Nanobody substitutions against Campylobacter acyl carrier protein

Target, the acyl carrier protein: MEEIRAIFKQIGKDEIDEFYEDLVFGGFIDSLDIINLVNAIENKFEIEIDLEDITPENFYSFQTIRELICKSQKK

Starting nanobody (VHH): QVKLQESGGGLVQPGESLTLSCAVSVRGSRLFLMGWYRQAPGKQREMVASILYAGITNYLDSVKGRFTVSRDNTKNTVKLQMNSLKPEDTAIYYCNAIVKRRGEVYQYWGQGTQVTVSS

Computed backbone of the complex, before any changes:
Amino acid sequence: MEEIRAIFKQIGKDEIDEFYEDLVFGGFIDSLDIINLVNAIENKFEIEIDLEDITPENFYSFQTIRELICKSQKK
Amino acid sequence: QVKLQESGGGLVQPGESLTLSCAVSVRGSRLFLMGWYRQAPGKQREMVASILYAGITNYLDSVKGRFTVSRDNTKNTVKLQMNSLKPEDTAIYYCNAIVKRRGEVYQYWGQGTQVTVSS
Repeated sequence: MEEIRAIFKQIGKDEIDEFYEDLVFGGFIDSLDIINLVNAIENKFEIEIDLEDITPENFYSFQTIRELICKSQKK
Repeated sequence: QVKLQESGGGLVQPGESLTLSCAVSVRGSRLFLMGWYRQAPGKQREMVASILYAGITNYLDSVKGRFTVSRDNTKNTVKLQMNSLKPEDTAIYYCNAIVKRRGEVYQYWGQGTQVTVSS
């Protein structure tokens, strides 16, 4: 969780933490934030996230983002 | 090489509608983001609408409820349906596309299409 929190800070979303839910539909992050998040995640974890997996459900919370990272690492 | 070709701009009266379209020619890559920016005289370019591959959208606050962005991932086209147009929507509208490779993004722009809403 610390790594994901640091990524949100890096893209200028310091107010968002592990207790936030429904990040996309709740209006906390938008498409441009997600581009920045994906780029930061891919660099930090040295992975490639499939475009099909960049969905509101996979970006629902820190926990679902962690699960997406794990899924992408197994590829 | 990536080529973006806009269409659909023009001159309209307040309250009327326009549909902008952009076709993106790209080989071997899928488009992460497609969208629209605009620039009015004397102002900075601003994002109007964007849409990710799986459908996550974003809109400029002043166009929410009036403009709708959509994309066709098979044809690599993006459209902007602009309803209830106002004189303040007058600008050059630019198609925008982003290609993602691991840890890198590459941004591409169209040449722009003029939208004029007469007062």

The site is a largely helical surface where the target's hydrophobic Ile34, Ile35, Val38, Leu51 and Ile54 are bordered by polar Ser31, Asn39 and Asn43 and acidic Asp30, Glu42, Glu48 and Glu52. The starting binder covers the hydrophobic part with Phe32 and Leu33 from CDR1 and Leu52, Tyr53 and Ile56 from CDR2. Its Arg30 and Lys100 form salt bridges with target Glu52 and Glu42, respectively.

Residues are numbered sequentially along each chain, without an antibody scheme. All structures and outcomes here are computed, and none is confirmed by experiment. Each variant is built on, and compared with, the best design so far, called the incumbent.

Variant 1. L52I is strongly disfavored by the calculation. Leu52 in CDR2 rests against target Ser31, Ile34 and Ile35, and with isoleucine there is no reliably predicted complex. Since the two side chains are equal in size, the position of the branch probably matters.

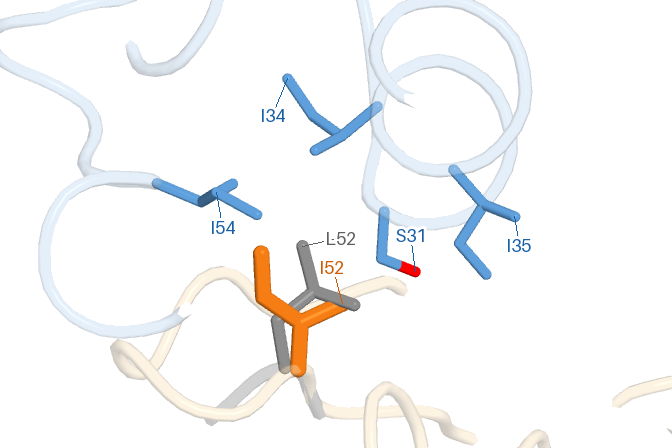
L52I is shown with the old side chain in gray, the new one in orange and target Ser31, Ile34, Ile35 and Ile54 in blue. Throughout, dashed lines are the polar contacts of just the one model drawn; the text counts only contacts that most of the models share.

Variant 2. R101H, in CDR3, is heavily disfavored. The arginine only grazes target Glu42, yet the histidine variant cannot be placed on the target with confidence. So marginal a contact does not explain the loss.

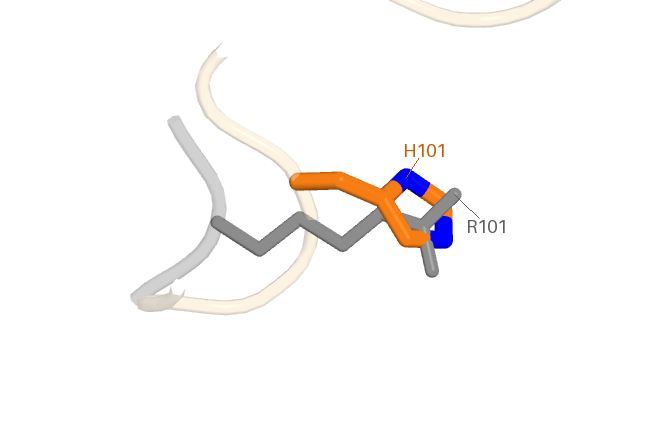
R101H is shown with no target residue close enough to be drawn.

Variant 3. R30Y is also disfavored by a wide margin. It removes the CDR1 arginine that pairs with target Glu52, and the binding arrangement becomes uncertain. A positive charge seems to suit this acidic border better than a neutral ring.

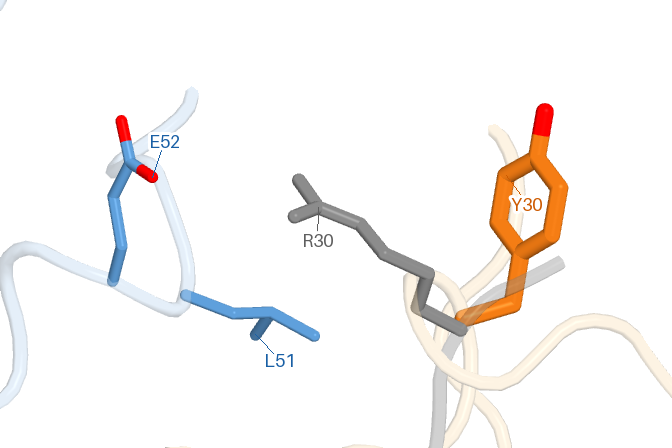
R30Y appears beside target Leu51 and Glu52.

Variant 4. N58E is favored by the calculation and enters the incumbent. The CDR2 asparagine hydrogen-bonds to target Asp30, whereas glutamate bonds to both the backbone and side chain of target Ser31, despite the like charge of Asp30 nearby. Elsewhere, binder Arg30 gains a salt bridge to target Glu42, packing against Glu48 and a hydrogen bond to the Ile49 backbone. Binder Ser50 loses its bond to target Ser31, and binder Phe32 and Lys100 give up some packing. The new polar contacts plausibly outweigh these costs.

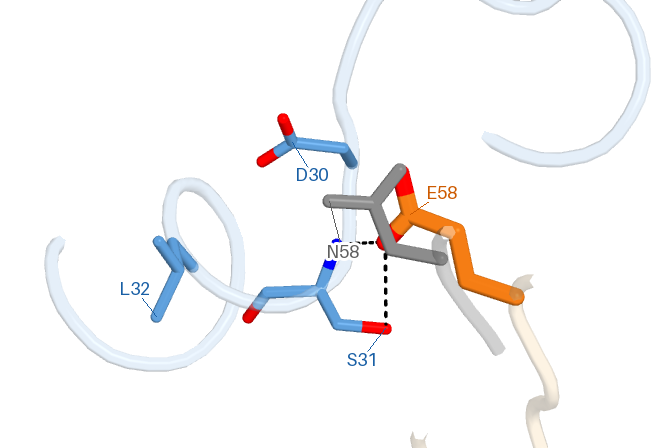
N58E is drawn with target Asp30, Ser31 and Leu32.

Variant 5. A54G is strongly disfavored against the new incumbent. Ala54 in CDR2 leans on target Glu52, while glycine merely brushes target Ile54. Binder Lys100 also trades its hydrogen bonds to target Asn39 and Asn43 for hydrophobic contacts. The alanine methyl may both supply packing and restrain the loop.

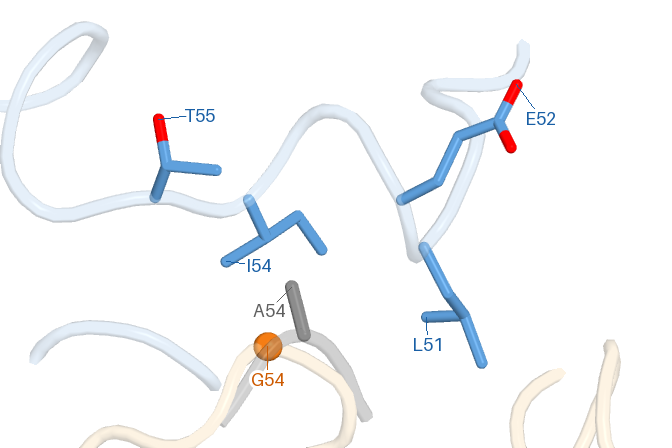
A54G is shown among target Leu51, Glu52, Ile54 and Thr55.

Variant 6. With Y53R, the design is sharply disfavored. The CDR2 tyrosine lies against target Leu51 and Glu52, which arginine scarcely reaches, and binder Arg30 and Ala54 lose contacts too. A broad aromatic face appears to fit here better than a flexible charged chain.

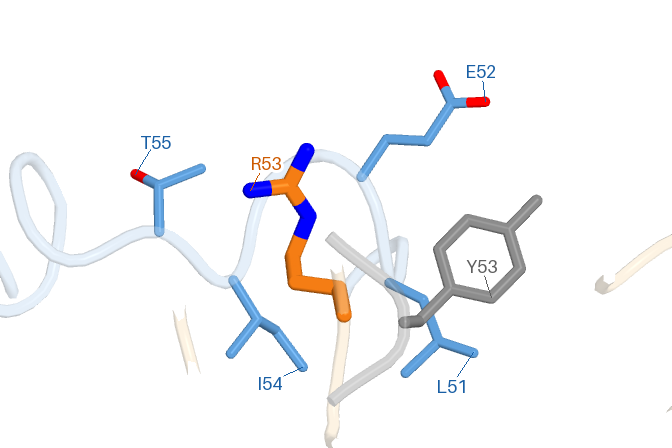
Y53R is shown with target Leu51, Glu52, Ile54 and Thr55.

Variant 7. K100L is disfavored. In the incumbent, this CDR3 lysine hydrogen-bonds to target Asn39 and Asn43 and pairs with Glu42. Leucine can do neither, and its faint contact with target Val38 and Ile54 is apparently poor compensation.

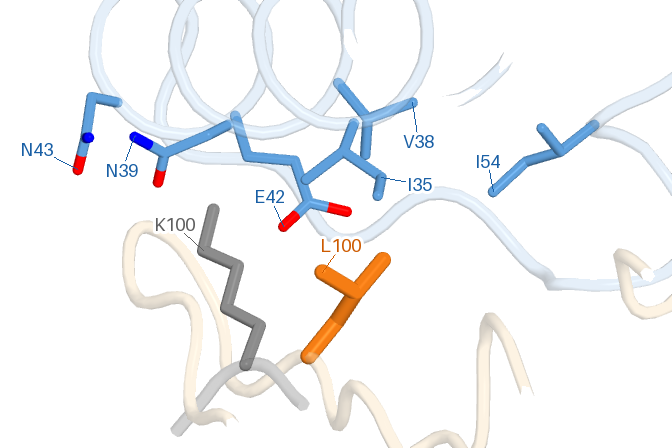
K100L appears with target Ile35, Val38, Asn39, Glu42, Asn43 and Ile54.

Variant 8. F32I is essentially neutral, so the incumbent keeps its CDR1 phenylalanine. Isoleucine retains packing against target Ile35 and Leu51 and exchanges Val38 for Ile54. This suggests that hydrophobic bulk can serve here without an aromatic ring.

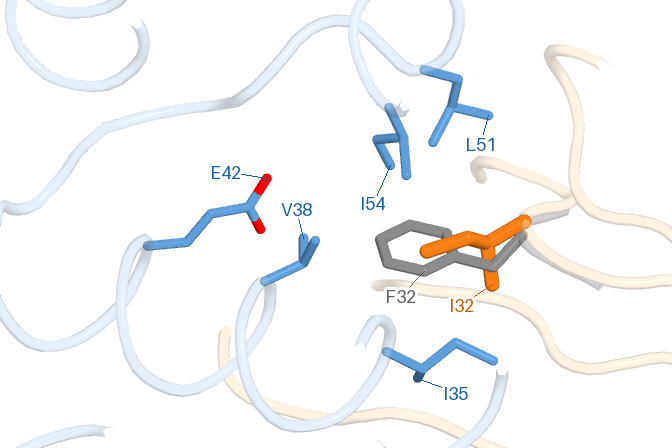
F32I is drawn with target Ile35, Val38, Glu42, Leu51 and Ile54.

Variant 9. L52A is heavily disfavored by the calculation. No dependable complex emerges, and alanine is presumably too short to fill the leucine's place against target Ser31, Ile34 and Ile35. Taken with L52I, this implies that both size and shape count.

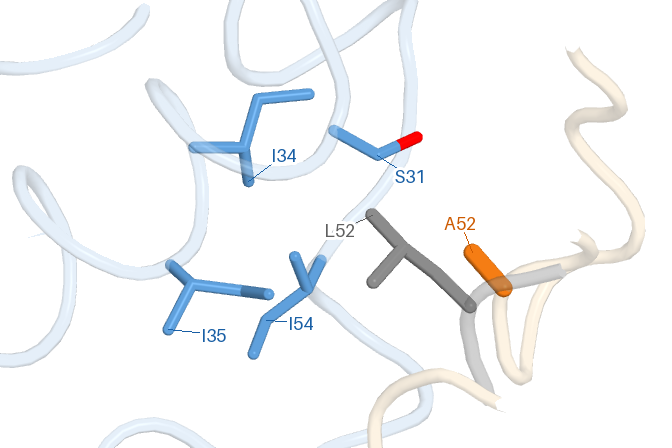
L52A is shown beside target Ser31, Ile34, Ile35 and Ile54.

Variant 10. S50R comes out about level with the incumbent and is not kept. Ser50 in CDR2 now hardly touches target Ser31, whereas arginine hydrogen-bonds to it, pairs with target Asp30 and packs against target Leu32. Burying and ordering a long charged side chain may cancel those gains.

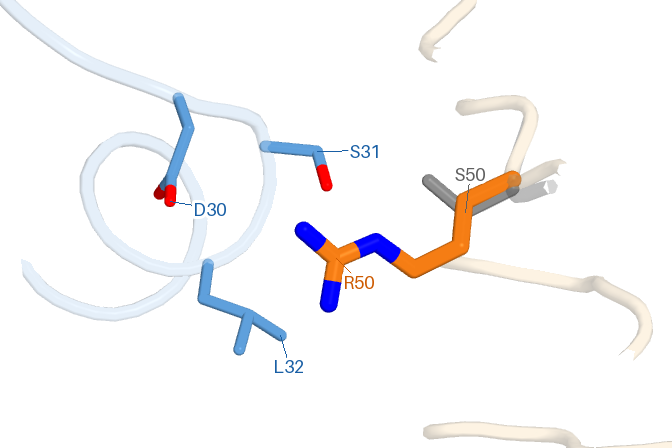
S50R appears with target Asp30, Ser31 and Leu32.

Variant 11. S50D is favored and joins N58E in the incumbent. Aspartate turns the serine's glancing contact with target Ser31 into a hydrogen bond. Arginine makes such a bond too, so the advantage may lie in making it with a short side chain that has little freedom to lose.

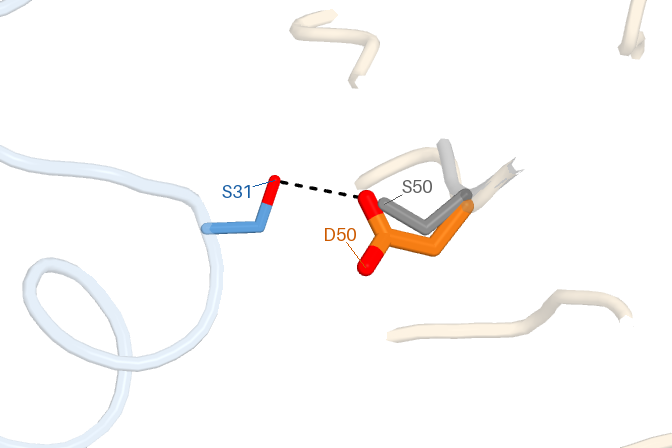
S50D is shown next to target Ser31.

Variant 12. F32I, now alongside binder Asp50, again makes no appreciable difference and is left out. The same exchange of target Val38 for Ile54 occurs, with Ile35 and Leu51 still covered, which supports the idea of a somewhat tolerant hydrophobic position.

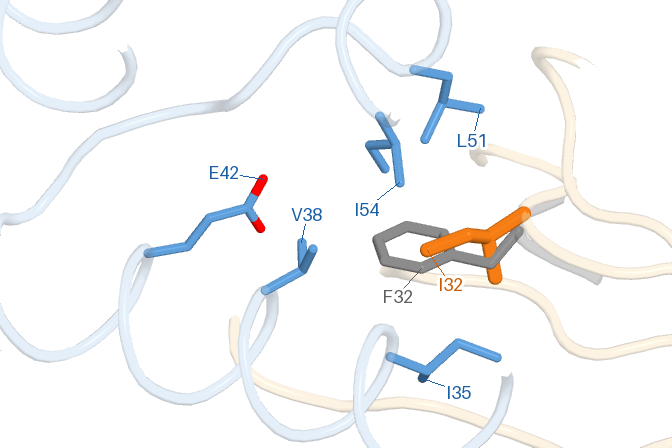
F32I is shown among target Ile35, Val38, Glu42, Leu51 and Ile54.

Variant 13. G103P, in CDR3, is disfavored by the calculation. Proline keeps the glycine's backbone hydrogen bond to target Asn43, but binder Lys100 loses its own bond to that residue. The neutral F32I variants share this loss, so proline's restriction of the backbone is a likelier cause.

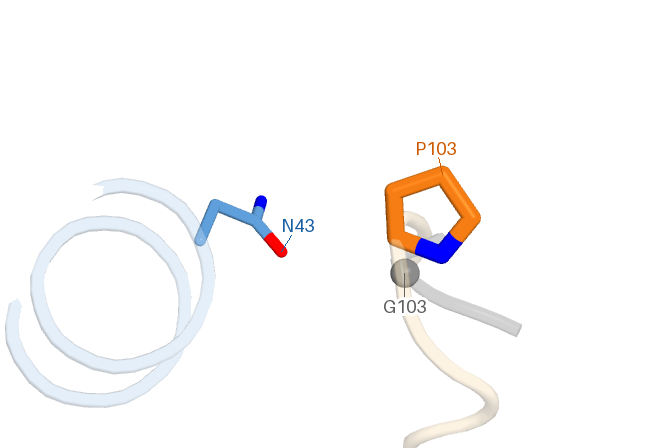
G103P is drawn beside target Asn43.

Variant 14. A54G, repeated on the current incumbent, remains strongly disfavored. Packing against target Glu52 again gives way to slight contacts, here with target Leu51 and Ile54. Seeing this in both backgrounds strengthens the case for the alanine methyl.

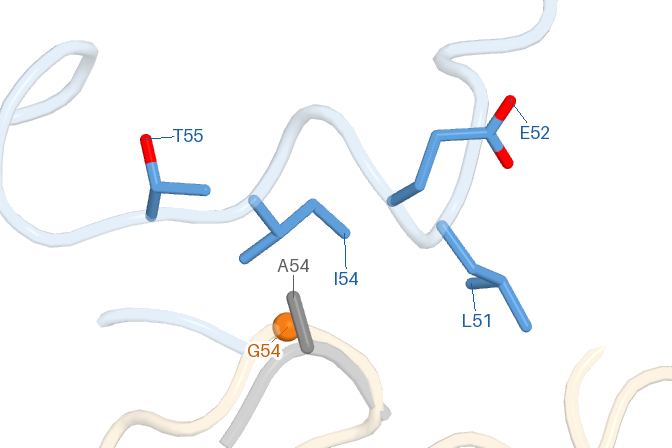
A54G appears with target Leu51, Glu52, Ile54 and Thr55.

Variant 15. K100L is disfavored in this background too, now by a large margin. The lysine's bonds to target Asn39, Glu42 and Asn43 disappear, and leucine only skims the hydrophobic patch. Binder Leu33 and Leu52 also lose their packing against target Ile35, suggesting that the lysine helps seat the wider interface.

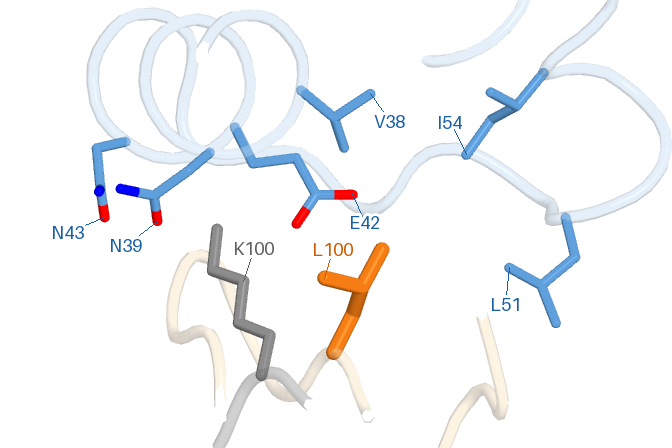
K100L is shown with target Val38, Asn39, Glu42, Asn43, Leu51 and Ile54.

Variant 16. Y53R, on the current incumbent, is again strongly disfavored. This time arginine preserves the tyrosine's contacts with target Leu51 and Glu52 and adds a salt bridge to the latter. However, binder Arg30 loses its bridge to target Glu42, and binder Glu58 and Ile98 lose packing. Both Y53R variants disturb binder Arg30, so the ring may help hold neighboring contacts in place.

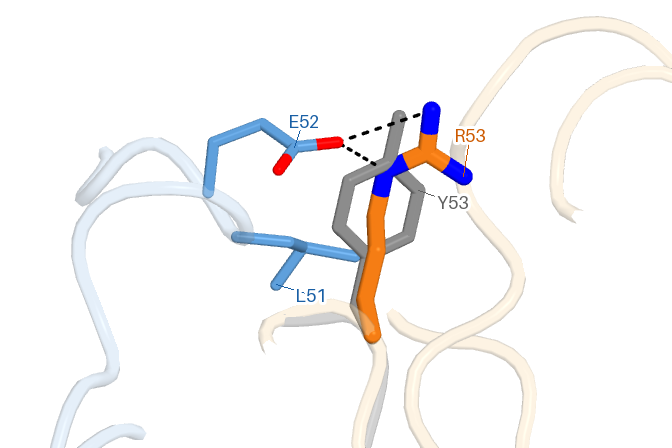
Y53R is drawn with target Leu51 and Glu52.

Variant 17. L33N is sharply disfavored. Both side chains at this CDR1 position lie against target Ile35, so the contacts alone say little. The likely cost is putting a polar amide against a hydrophobic side chain that offers no hydrogen bond.

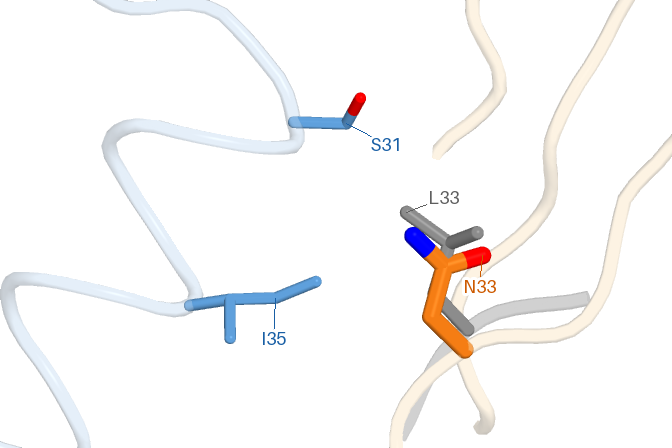
L33N is shown beside target Ser31 and Ile35.

The best design overall is N58E+S50D, which the calculation strongly favors over the start and models with a confident interface.

Final nanobody: QVKLQESGGGLVQPGESLTLSCAVSVRGSRLFLMGWYRQAPGKQREMVADILYAGITEYLDSVKGRFTVSRDNTKNTVKLQMNSLKPEDTAIYYCNAIVKRRGEVYQYWGQGTQVTVSS

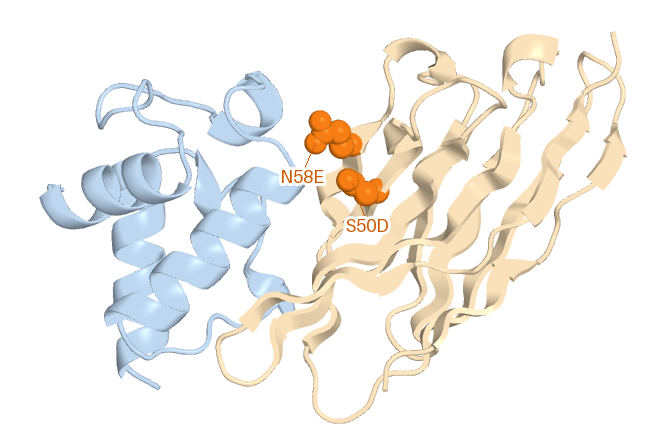
The whole final complex is shown with the target in pale blue, the binder in pale orange and the N58E+S50D side chains as orange spheres.

Against this target, the predictions favor a closely fitted hydrophobic center. The binder's Leu33 and Leu52 cover target Ile35, its Tyr53 and Ala54 meet the target's Leu51 and Glu52 stretch, and its position 32 takes phenylalanine or isoleucine. Binder Ile56, Ile98 and Val105 add packing, though no variant tests them.

Around that center, the predictions favor the binder's positive Arg30 and Lys100 facing target Glu42, and its Asp50 and Glu58 accepting hydrogen bonds from target Ser31, even on an acidic protein. They argue against reshaping or shrinking binder Leu52, making Leu33 polar, trimming Ala54, stiffening Gly103 with proline, or swapping Arg30, Lys100 or Arg101 for the less basic residues tried. An extra salt bridge is no guarantee of better predicted binding: arginine brings no gain at binder position 50 and a large loss at position 53.